Target, an XRE-family helix-turn-helix transcriptional regulator from Paenibacillus: MFGKRLAEVRTNKGLSQYELAERLGFSRAQIANYEQGTREPDFHTLIVFADFFEVSLDYLLGRTEIHEFNANGYQTYTRKELTEREEGFLEEALQVFRKYSSS

Starting antibody Fv, numbered sequentially along each chain: VH: EVQLVQSGAEVKKPGSSVKVSCKASGGSFSDYYISWVRQAPGQGLEWMGAIDAALDEINYAQKFQGRVTITADESTSTAYMELSSLRSEDTAVYYCARLYGDDENGGYWGQGTLVTVSS VL: NFMLTQPHSVSESPGKTVTISCTRSSGSIGDLYVQWYQQRPGSAPTTVIYEDDKRPSGVPDRFSGSIDSSSNSASLTISGLKTEDEADYYCQSYDSINKEYVFGGGTKLTVL

Folding the sequences together gives this model.
């Protein structure tokens, strides 16, 4: 599911696999493998994608159909769509990301 | 445009090994996840394994684990598949392929290499 | 591991439409891309559909692919059948758990 979601958000931004790879410091082959599902991203890479595309990790992982940064979508979000384990993961991932991306 | 060109047909005796080559052109070899697929006469397609050339990561189908060795040479843009301990049941056409598309194109197949195993 | 099940054969008349099914035995068909290959006798397979529903350059638009979550299947649909469409057709997906590509058993299309 992640691979198809990555391809979806990349295409919606009008980026080729090559352009995405260049912008984020990957090879085109890595992007292709992520999208095809032949390679799974680590947690750091997941956060990099989520932040670049401005979507939730749940959206990238296929846990929701709702775009996180859609203002109209906020009114339809419920915490019940996330498990406690998923909420814990997102909270920890955000803390790690803020540590490495602080201004 | 990626093209995959394979080595020629081979006739082998039982118990021997065969090594088939697959040369890629028209793109960077580091952009390939190359699979090997075989087809016995009158039968369907059977995936044997693949190499991610960029990451030097290799995966084998469980059926072929221990008999197949897949390698690549980035300097020549060539992948290799070696099948050992050949039996008559290994008589097949062997294909190299990229089994997924990219931004603009579908996957690609080599022309096939017939390997005949006979006494 | 999951299996992809195709009918062994299908047949239909020129000008008509045929649909070839590809049913996944476990897990969701929609989790990973499905490809479709055409193989004429004596030839290497060629891609007619990739990434579920995309056509490579040179494949006519009468070939289409689809995914049906409710039946857990992919379908290849060929409209306006021509005698040159007579071939074997294979679906293929990827098993990300076992890191193996999976092919369907193949479907022989006869155009009568």
């Amino acid at each position: 599911m992640f691979g198809k979601r990555l391809a979806e958000v990349r295409t919606n931004k009008g980026l080729s696999q090559y352009e995405l790879a260049e912008r984020l410091g990957f090879s085109r082959a890595q992007i292709a493998n992520y999208e095809q599902g032949t390679r799974e991203p680590d947690f750091h890479t997941l956060i990099v994608f989520a932040d670049f595309f401005e979507v939730s990790l749940d959206y990238l992982l296929g846990r929701t159909e709702i775009h996180e940064f859609n203002a109209n979508g906020y009114q339809t979000y419920t915490r019940k769509e996330l498990t406690e384990r998923e909420e814990g993961f997102l909270e920890e991932a955000l803390q790690v990301f803020r540590k490495y991306s602080s201004s | 445009e990626v093209q995959l060109v394979q080595s020629g047909a081979e006739v082998k005796k039982p118990g021997s090994s065969v090594k088939v080559s697959c040369k890629a052109s028209g793109g960077s070899f580091s952009d390939y996840y190359i699979s090997w697929v075989r087809q016995a006469p009158g039968q369907g397609l059977e995936w044997m394994g693949a190499i991610d050339a960029a990451l030097d990561e290799i995966n084998y189908a469980q059926k072929f684990q221990g008999r197949v060795t897949i390698t690549a040479d980035e300097s020549t843009s060539t992948a290799y598949m070696e099948l050992s301990s050949l039996r008559s049941e290994d008589t097949a056409v062997y294909y190299c392929a990229r089994l997924y598309g990219d931004d603009e194109n579908g996957g690609y197949w080599g022309q096939g290499t017939l390997v005949t195993v006979s006494s | 591991n999951f299996m992809l099940t195709q009918p062994h054969s299908v047949s239909e008349s020129p000008g008509k439409t045929v649909t070839i099914s590809c049913t996944r035995s476990s897990g969701s068909i929609g989790d990973l891309y499905v490809q479709w290959y055409q193989q004429r006798p004596g030839s290497a397979p060629t891609t007619v559909i990739y990434e579920d529903d995309k056509r490579p350059s040179g494949v006519p638009d009468r070939f289409s692919g689809s995914i049906d979550s409710s039946s857990n299947s992919a379908s290849l649909t060929i409209s306006g059948l021509k005698t040159e469409d007579e071939a074997d057709y294979y679906c293929q997906s990827y098993d990300s758990i076992n890191k193996e590509y999976v092919f369907g058993g193949g479907t022989k299309l006869t155009v009568l």

The site comprises helical target residues, including Lys4, Arg10, Gln17, Arg28, Asn33 and Gln36, together with Met1 and the Gly37–Arg39 loop. Initially, the heavy chain pairs acidic side chains with Arg10, Arg28 and Arg39, the light chain engages Met1 and Lys4, and a tyrosine from each chain meets Gln36. Antibody residues are labelled heavy or light throughout. All structures and binding changes come from computational prediction, not measurement. Each design is compared with the reference, the best sequence up to that point.

Heavy Tyr100Ser with light Leu32Gly gives a poorer predicted binder. In the reference, the CDR-H3 tyrosine rests against target Gln36, while the CDR-L1 leucine grazes Lys4, Gln36 and Gly37. Shrinking both may leave this patch poorly covered, but the variant cannot be placed reliably.

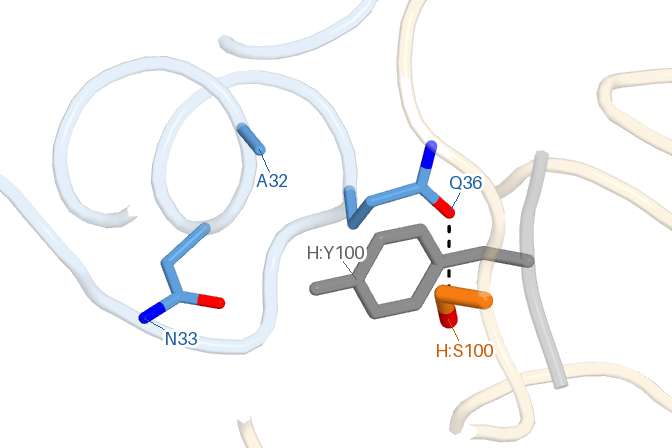
Heavy Tyr100Ser beside target Ala32, Asn33 and Gln36, with the old side chain gray, the new one orange and target residues blue. Dashes in these pictures mark polar contacts in a single prediction; a bond that most other predictions lack is treated as absent in the text.

Heavy Asp52Asn and Glu57Thr, combined with light Gly30Asp and Leu32Gly, are expected to reduce affinity sharply. The heavy mutations alter a hydrogen-bond partner of target Asn33 and remove a carboxylate paired with Arg39, while the light ones change the loop beside Lys4. No dependable complex emerges, and the four effects cannot be separated.

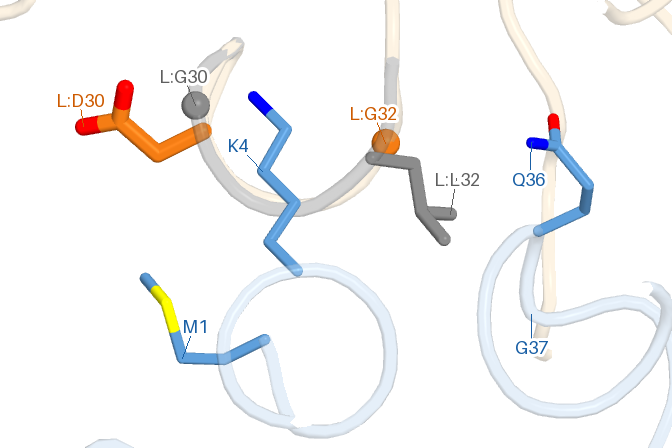
Light Gly30Asp and Leu32Gly, overlaid on the reference pose, with target Met1, Lys4, Gln36 and Gly37.

Heavy Tyr100Gly with light Leu32Gly comes out behind in the prediction. Two side chains near target Gln36 disappear, and the glycines may also loosen their loops, though the binding geometry is uncertain.

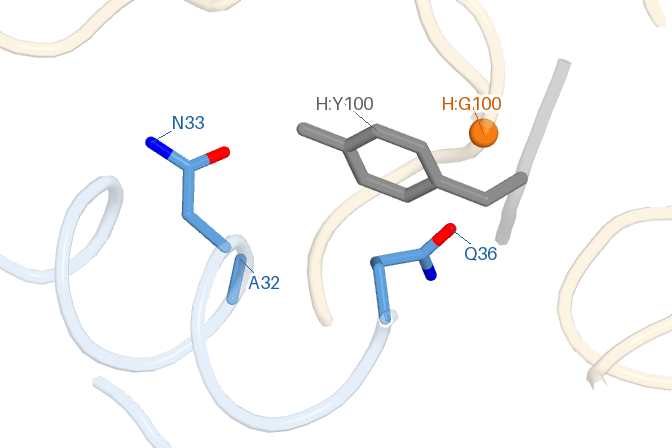
Heavy Tyr100Gly with target Ala32, Asn33 and Gln36.

Heavy Tyr100Val alone leaves predicted binding about the same. Valine retains the contact with target Gln36 and also meets Ala32 and Asn33, while light Glu51 approaches the similarly charged target Glu35. The aromatic ring appears dispensable, but the mutation is not retained.

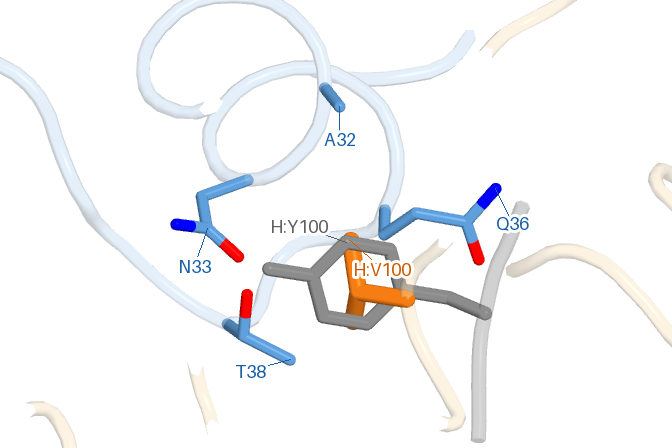
Heavy Tyr100Val with target Ala32, Asn33, Gln36 and Thr38, the old binder overlaid on the new pose.

For light Gly30Ser, the predicted effect is neutral. Both residues hydrogen-bond to target Lys4 through their backbone, which probably explains why a small added side chain matters little.

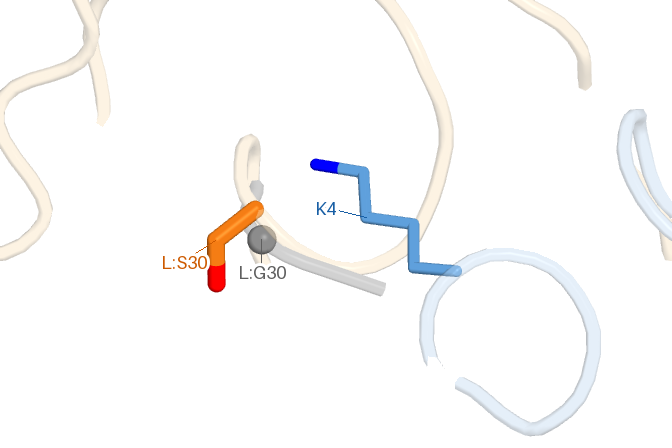
Light Gly30Ser beside target Lys4.

Heavy Asp103Ser is expected to leave affinity essentially unchanged. Serine still lies against target Gln17 but gives up the aspartate's salt bridge to Arg10 and hydrogen bond to the Gln17 backbone. Those bonds may barely repay the cost of taking a carboxylate out of water.

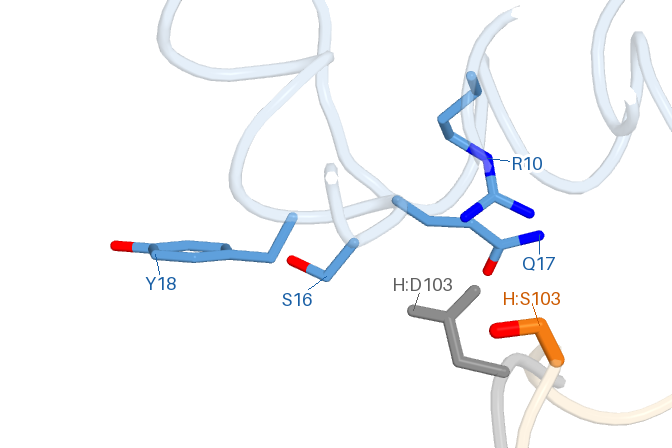
Heavy Asp103Ser with target Arg10, Ser16, Gln17 and Tyr18.

Light Tyr33Ala has a strongly negative predicted effect. The tyrosine lies against both target Lys4 and Gln36, a span that a methyl group is unlikely to cover, and the variant has no reliable binding mode.

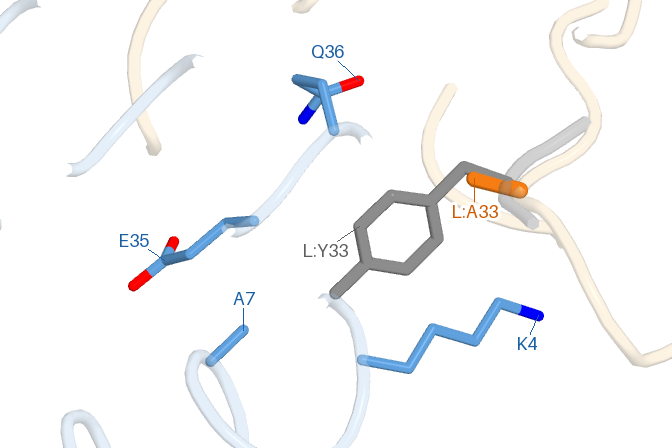
Light Tyr33Ala, overlaid on the reference pose, with target Lys4, Ala7, Glu35 and Gln36.

Light Tyr33Asn is a much poorer predicted binder, again with uncertain placement. A short polar amide fails to replace the tyrosine, just as alanine does, suggesting that target Lys4 and Gln36 favor the ring's reach and broad surface.

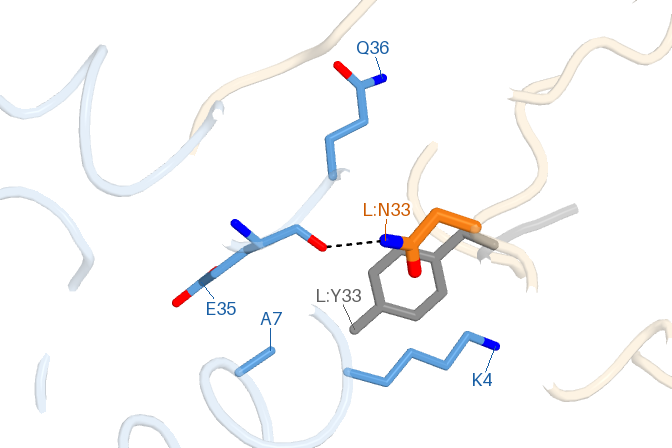
Light Tyr33Asn with target Lys4, Ala7, Glu35 and Gln36.

Heavy Tyr100Asn comes out level in the prediction. Asparagine stays against target Gln36 and adds a hydrogen bond to Asn33, while heavy Asp103 settles against target Arg10. These contacts may offset the loss of the ring. The starting sequence remains the reference.

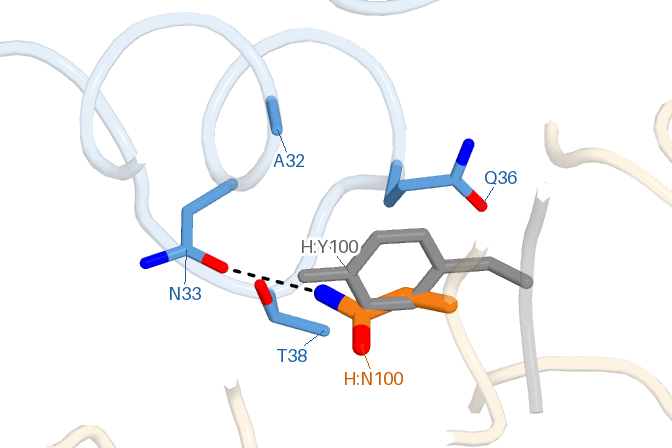
Heavy Tyr100Asn with target Ala32, Asn33, Gln36 and Thr38.

Heavy Gly101Ala is expected to enhance affinity and is carried forward. The position itself makes little contact, with glycine brushing target Gln36 and alanine brushing Ala32. Elsewhere, heavy Tyr100 gains a hydrogen bond to target Gln17 and packing against Ala32, and heavy Asp52 forms a salt bridge with target Arg39, although light Glu51 loses its hydrogen bond to target Gln36. The methyl group may act indirectly, restricting CDR-H3 to a favorable shape.

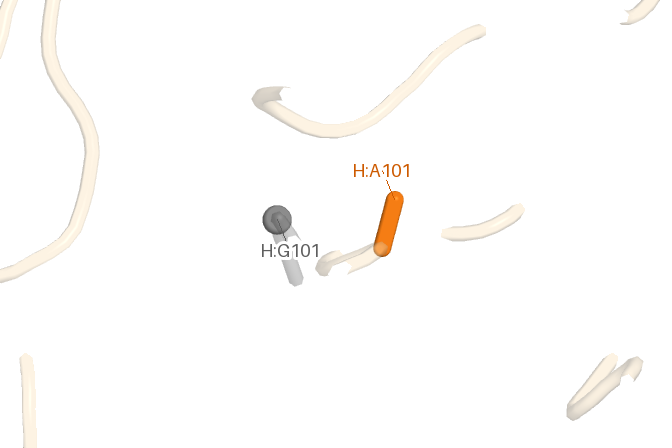
Heavy Gly101Ala, the old binder overlaid on the new pose, with no target residue near enough to draw.

Heavy Asp52Tyr falls far behind this new reference in the prediction. The CDR-H2 salt bridge to target Arg39 gives way to packing against that arginine and a hydrogen bond to Asn33. Heavy Glu57 takes up the charge pairing, but heavy Leu55 leaves Arg39, heavy Asp103 loses its salt bridge to target Arg28, and light Tyr101 loses its hydrogen bond to target Gln36. Such scattered losses suggest that the bulkier residue shifts the interface in this background.

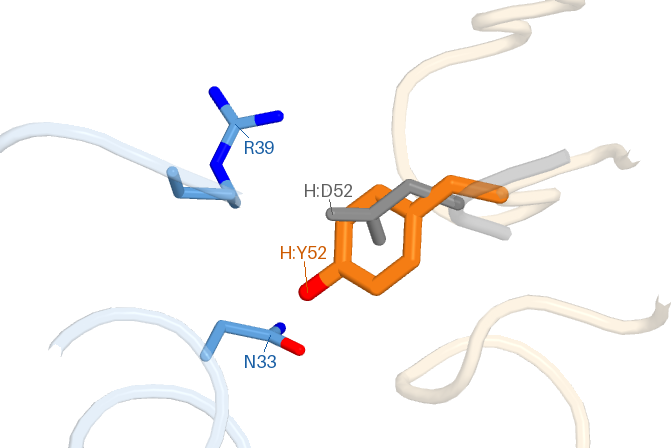
Heavy Asp52Tyr with target Asn33 and Arg39.

For light Leu32Lys with light Ser96Thr, the predicted effect is strongly negative. Both original residues only skim the target around Gly37. Without a trustworthy model of the variant complex, the contacts do not explain the drop.

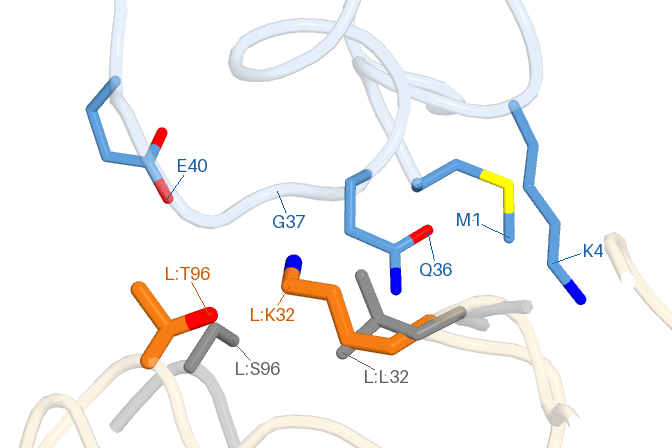
Light Leu32Lys and Ser96Thr with target Met1, Lys4, Gln36, Gly37 and Glu40.

Light Leu32Lys alone is expected to reduce affinity greatly, so the threonine is not needed for a large loss. The lysine contacts target Gly37, but heavy Asp31, Tyr33 and Asp102 lose their packing against target Ala29, Thr38 and Arg28, respectively, and light Glu51 nears target Glu35. A positive charge close to target Lys4 may push the antibody into a less favorable orientation.

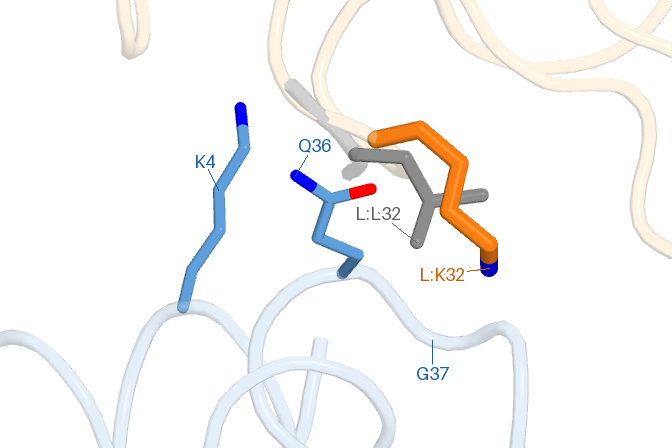
Light Leu32Lys with target Lys4, Gln36 and Gly37.

Heavy Tyr100Val with light Leu32Lys is a far poorer predicted binder. Valine preserves packing against target Ala32 and Gln36 but cannot hydrogen-bond to Gln17, and the lysine again meets Gly37. Light Tyr101 trades its bond to target Gln36 for contact with Thr38. Given its effect alone, the lysine is the likely cause.

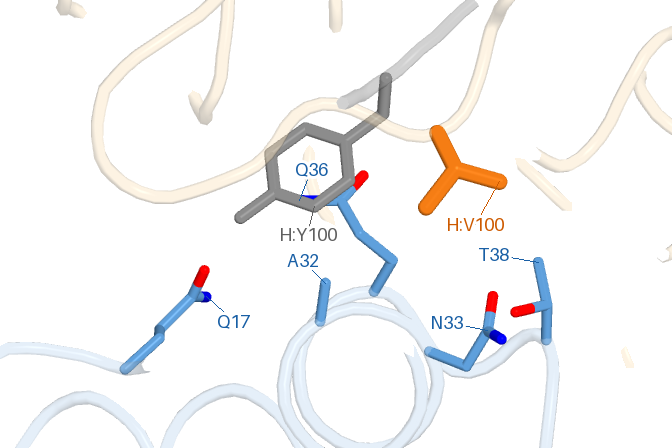
Heavy Tyr100Val with target Gln17, Ala32 and Gln36.

Heavy Tyr33Asn with heavy Tyr100Gly has a negative predicted effect. The first ring's packing against target Thr38 and the second's contacts with Gln17, Ala32 and Gln36 give way to glancing contacts with Asn33 and Gln36. Heavy Asp103 and Glu104 also lose their salt bridges to target Arg28. New hydrogen bonds from heavy Asp52 and the heavy Ala101 backbone apparently do not compensate.

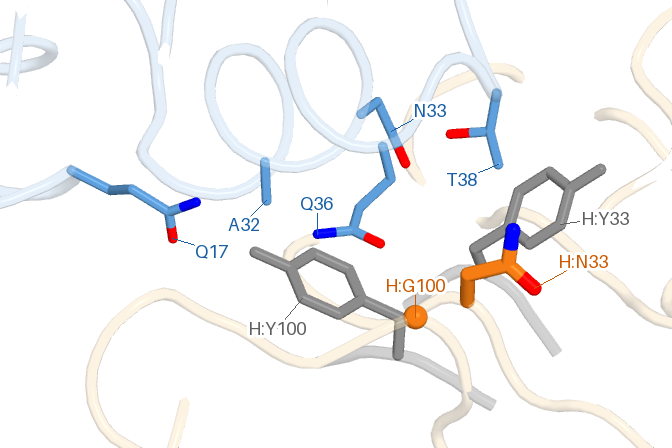
Heavy Tyr100Gly and Tyr33Asn with target Gln17, Ala32, Asn33, Gln36 and Thr38.

Heavy Asp52Tyr with heavy Tyr100Val comes out ahead in the prediction, and both mutations join the reference. The new tyrosine lies against target Arg39, which pairs with heavy Glu57, while valine keeps the contact with target Gln36. The heavy Asp31 backbone now hydrogen-bonds to target Asn33, and heavy Tyr32 meets target Ala29, although the heavy Leu55 contact and light Tyr101 hydrogen bond are lost. Since heavy Asp52Tyr alone is strongly disfavored, its benefit appears to depend on the valine, whose smaller size may let CDR-H1 settle against the helix.

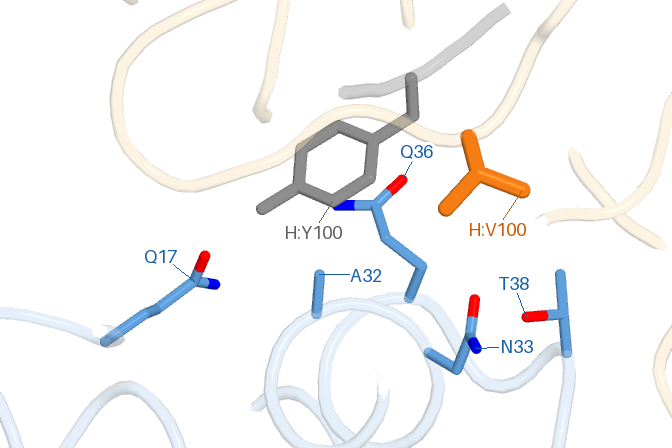
Heavy Tyr100Val with target Gln17, Ala32, Asn33, Gln36 and Thr38.

Heavy Tyr33Asp and Ala54Gly, together with light Asn98Asp and Lys99Arg, give a better predicted binder, and all four are kept. Heavy position 33 exchanges packing against target Thr38 for a salt bridge to Arg39. Light Tyr101 now covers Thr38, and light Tyr33 extends to target Glu35. Heavy position 54 and light position 98 make no persistent contact before or after, while light Arg99 brings a potentially repulsive charge near target Arg39. The new salt bridge is a plausible source of the gain, but no design isolates it.

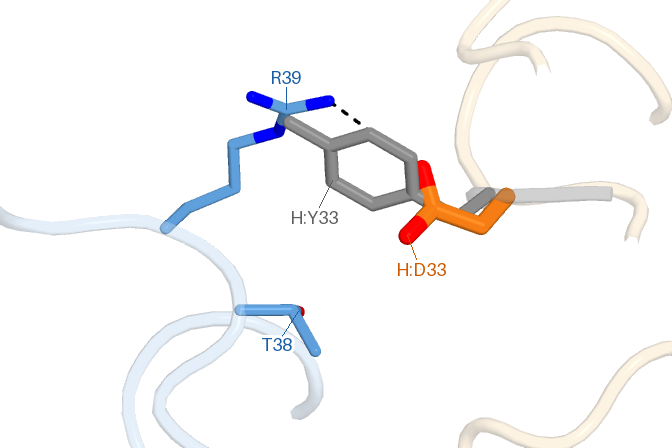
Heavy Tyr33Asp with target Thr38 and Arg39.

This last design is the best overall and is predicted to bind far better than the start. It carries heavy Tyr33Asp, Asp52Tyr, Ala54Gly, Tyr100Val and Gly101Ala, with light Asn98Asp and Lys99Arg.

Final sequence: VH: EVQLVQSGAEVKKPGSSVKVSCKASGGSFSDYDISWVRQAPGQGLEWMGAIYAGLDEINYAQKFQGRVTITADESTSTAYMELSSLRSEDTAVYYCARLVADDENGGYWGQGTLVTVSS VL: NFMLTQPHSVSESPGKTVTISCTRSSGSIGDLYVQWYQQRPGSAPTTVIYEDDKRPSGVPDRFSGSIDSSSNSASLTISGLKTEDEADYYCQSYDSIDREYVFGGGTKLTVL

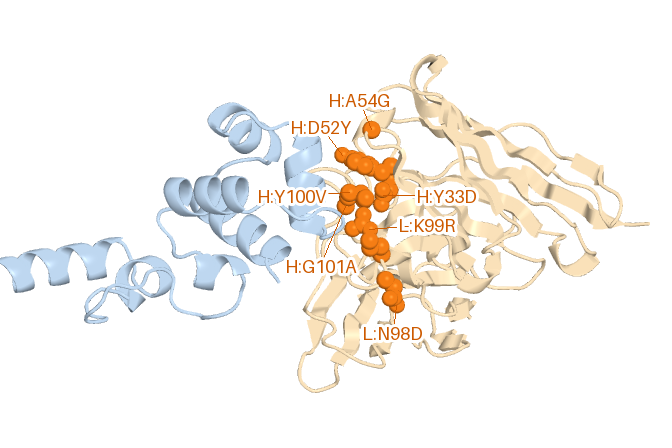
The final complex, with the target pale blue, the antibody pale orange and side chains that differ from the start as orange spheres.

Overall, the predictions favor a binder that offers carboxylates to the target's arginines and packs closely from Ala29 to Thr38. In the best design, target Arg39 meets heavy Asp33, Glu57 and the ring of heavy Tyr52. Heavy Asp102, Asp103 and Glu104 surround target Arg28, with the middle residue also reaching Arg10 and Gln17, although serine is tolerated there in the starting background. Alanine is preferred to glycine at heavy 101. Heavy 100, facing target Gln36, initially accepts tyrosine, valine or asparagine, but valine is favored over tyrosine once heavy 52 is tyrosine.

On the light chain, the predictions favor keeping Tyr33 against target Lys4 and Gln36, and leucine at position 32 beside target Gly37. Light position 30 bonds through its backbone and accepts glycine or serine. The changes to avoid are a small residue at light 33, lysine at light 32, and tyrosines at both heavy 52 and 100. Designs with glycine at light 32 or heavy 100 are also predicted to bind less well, though those mutations appear only in combination with others.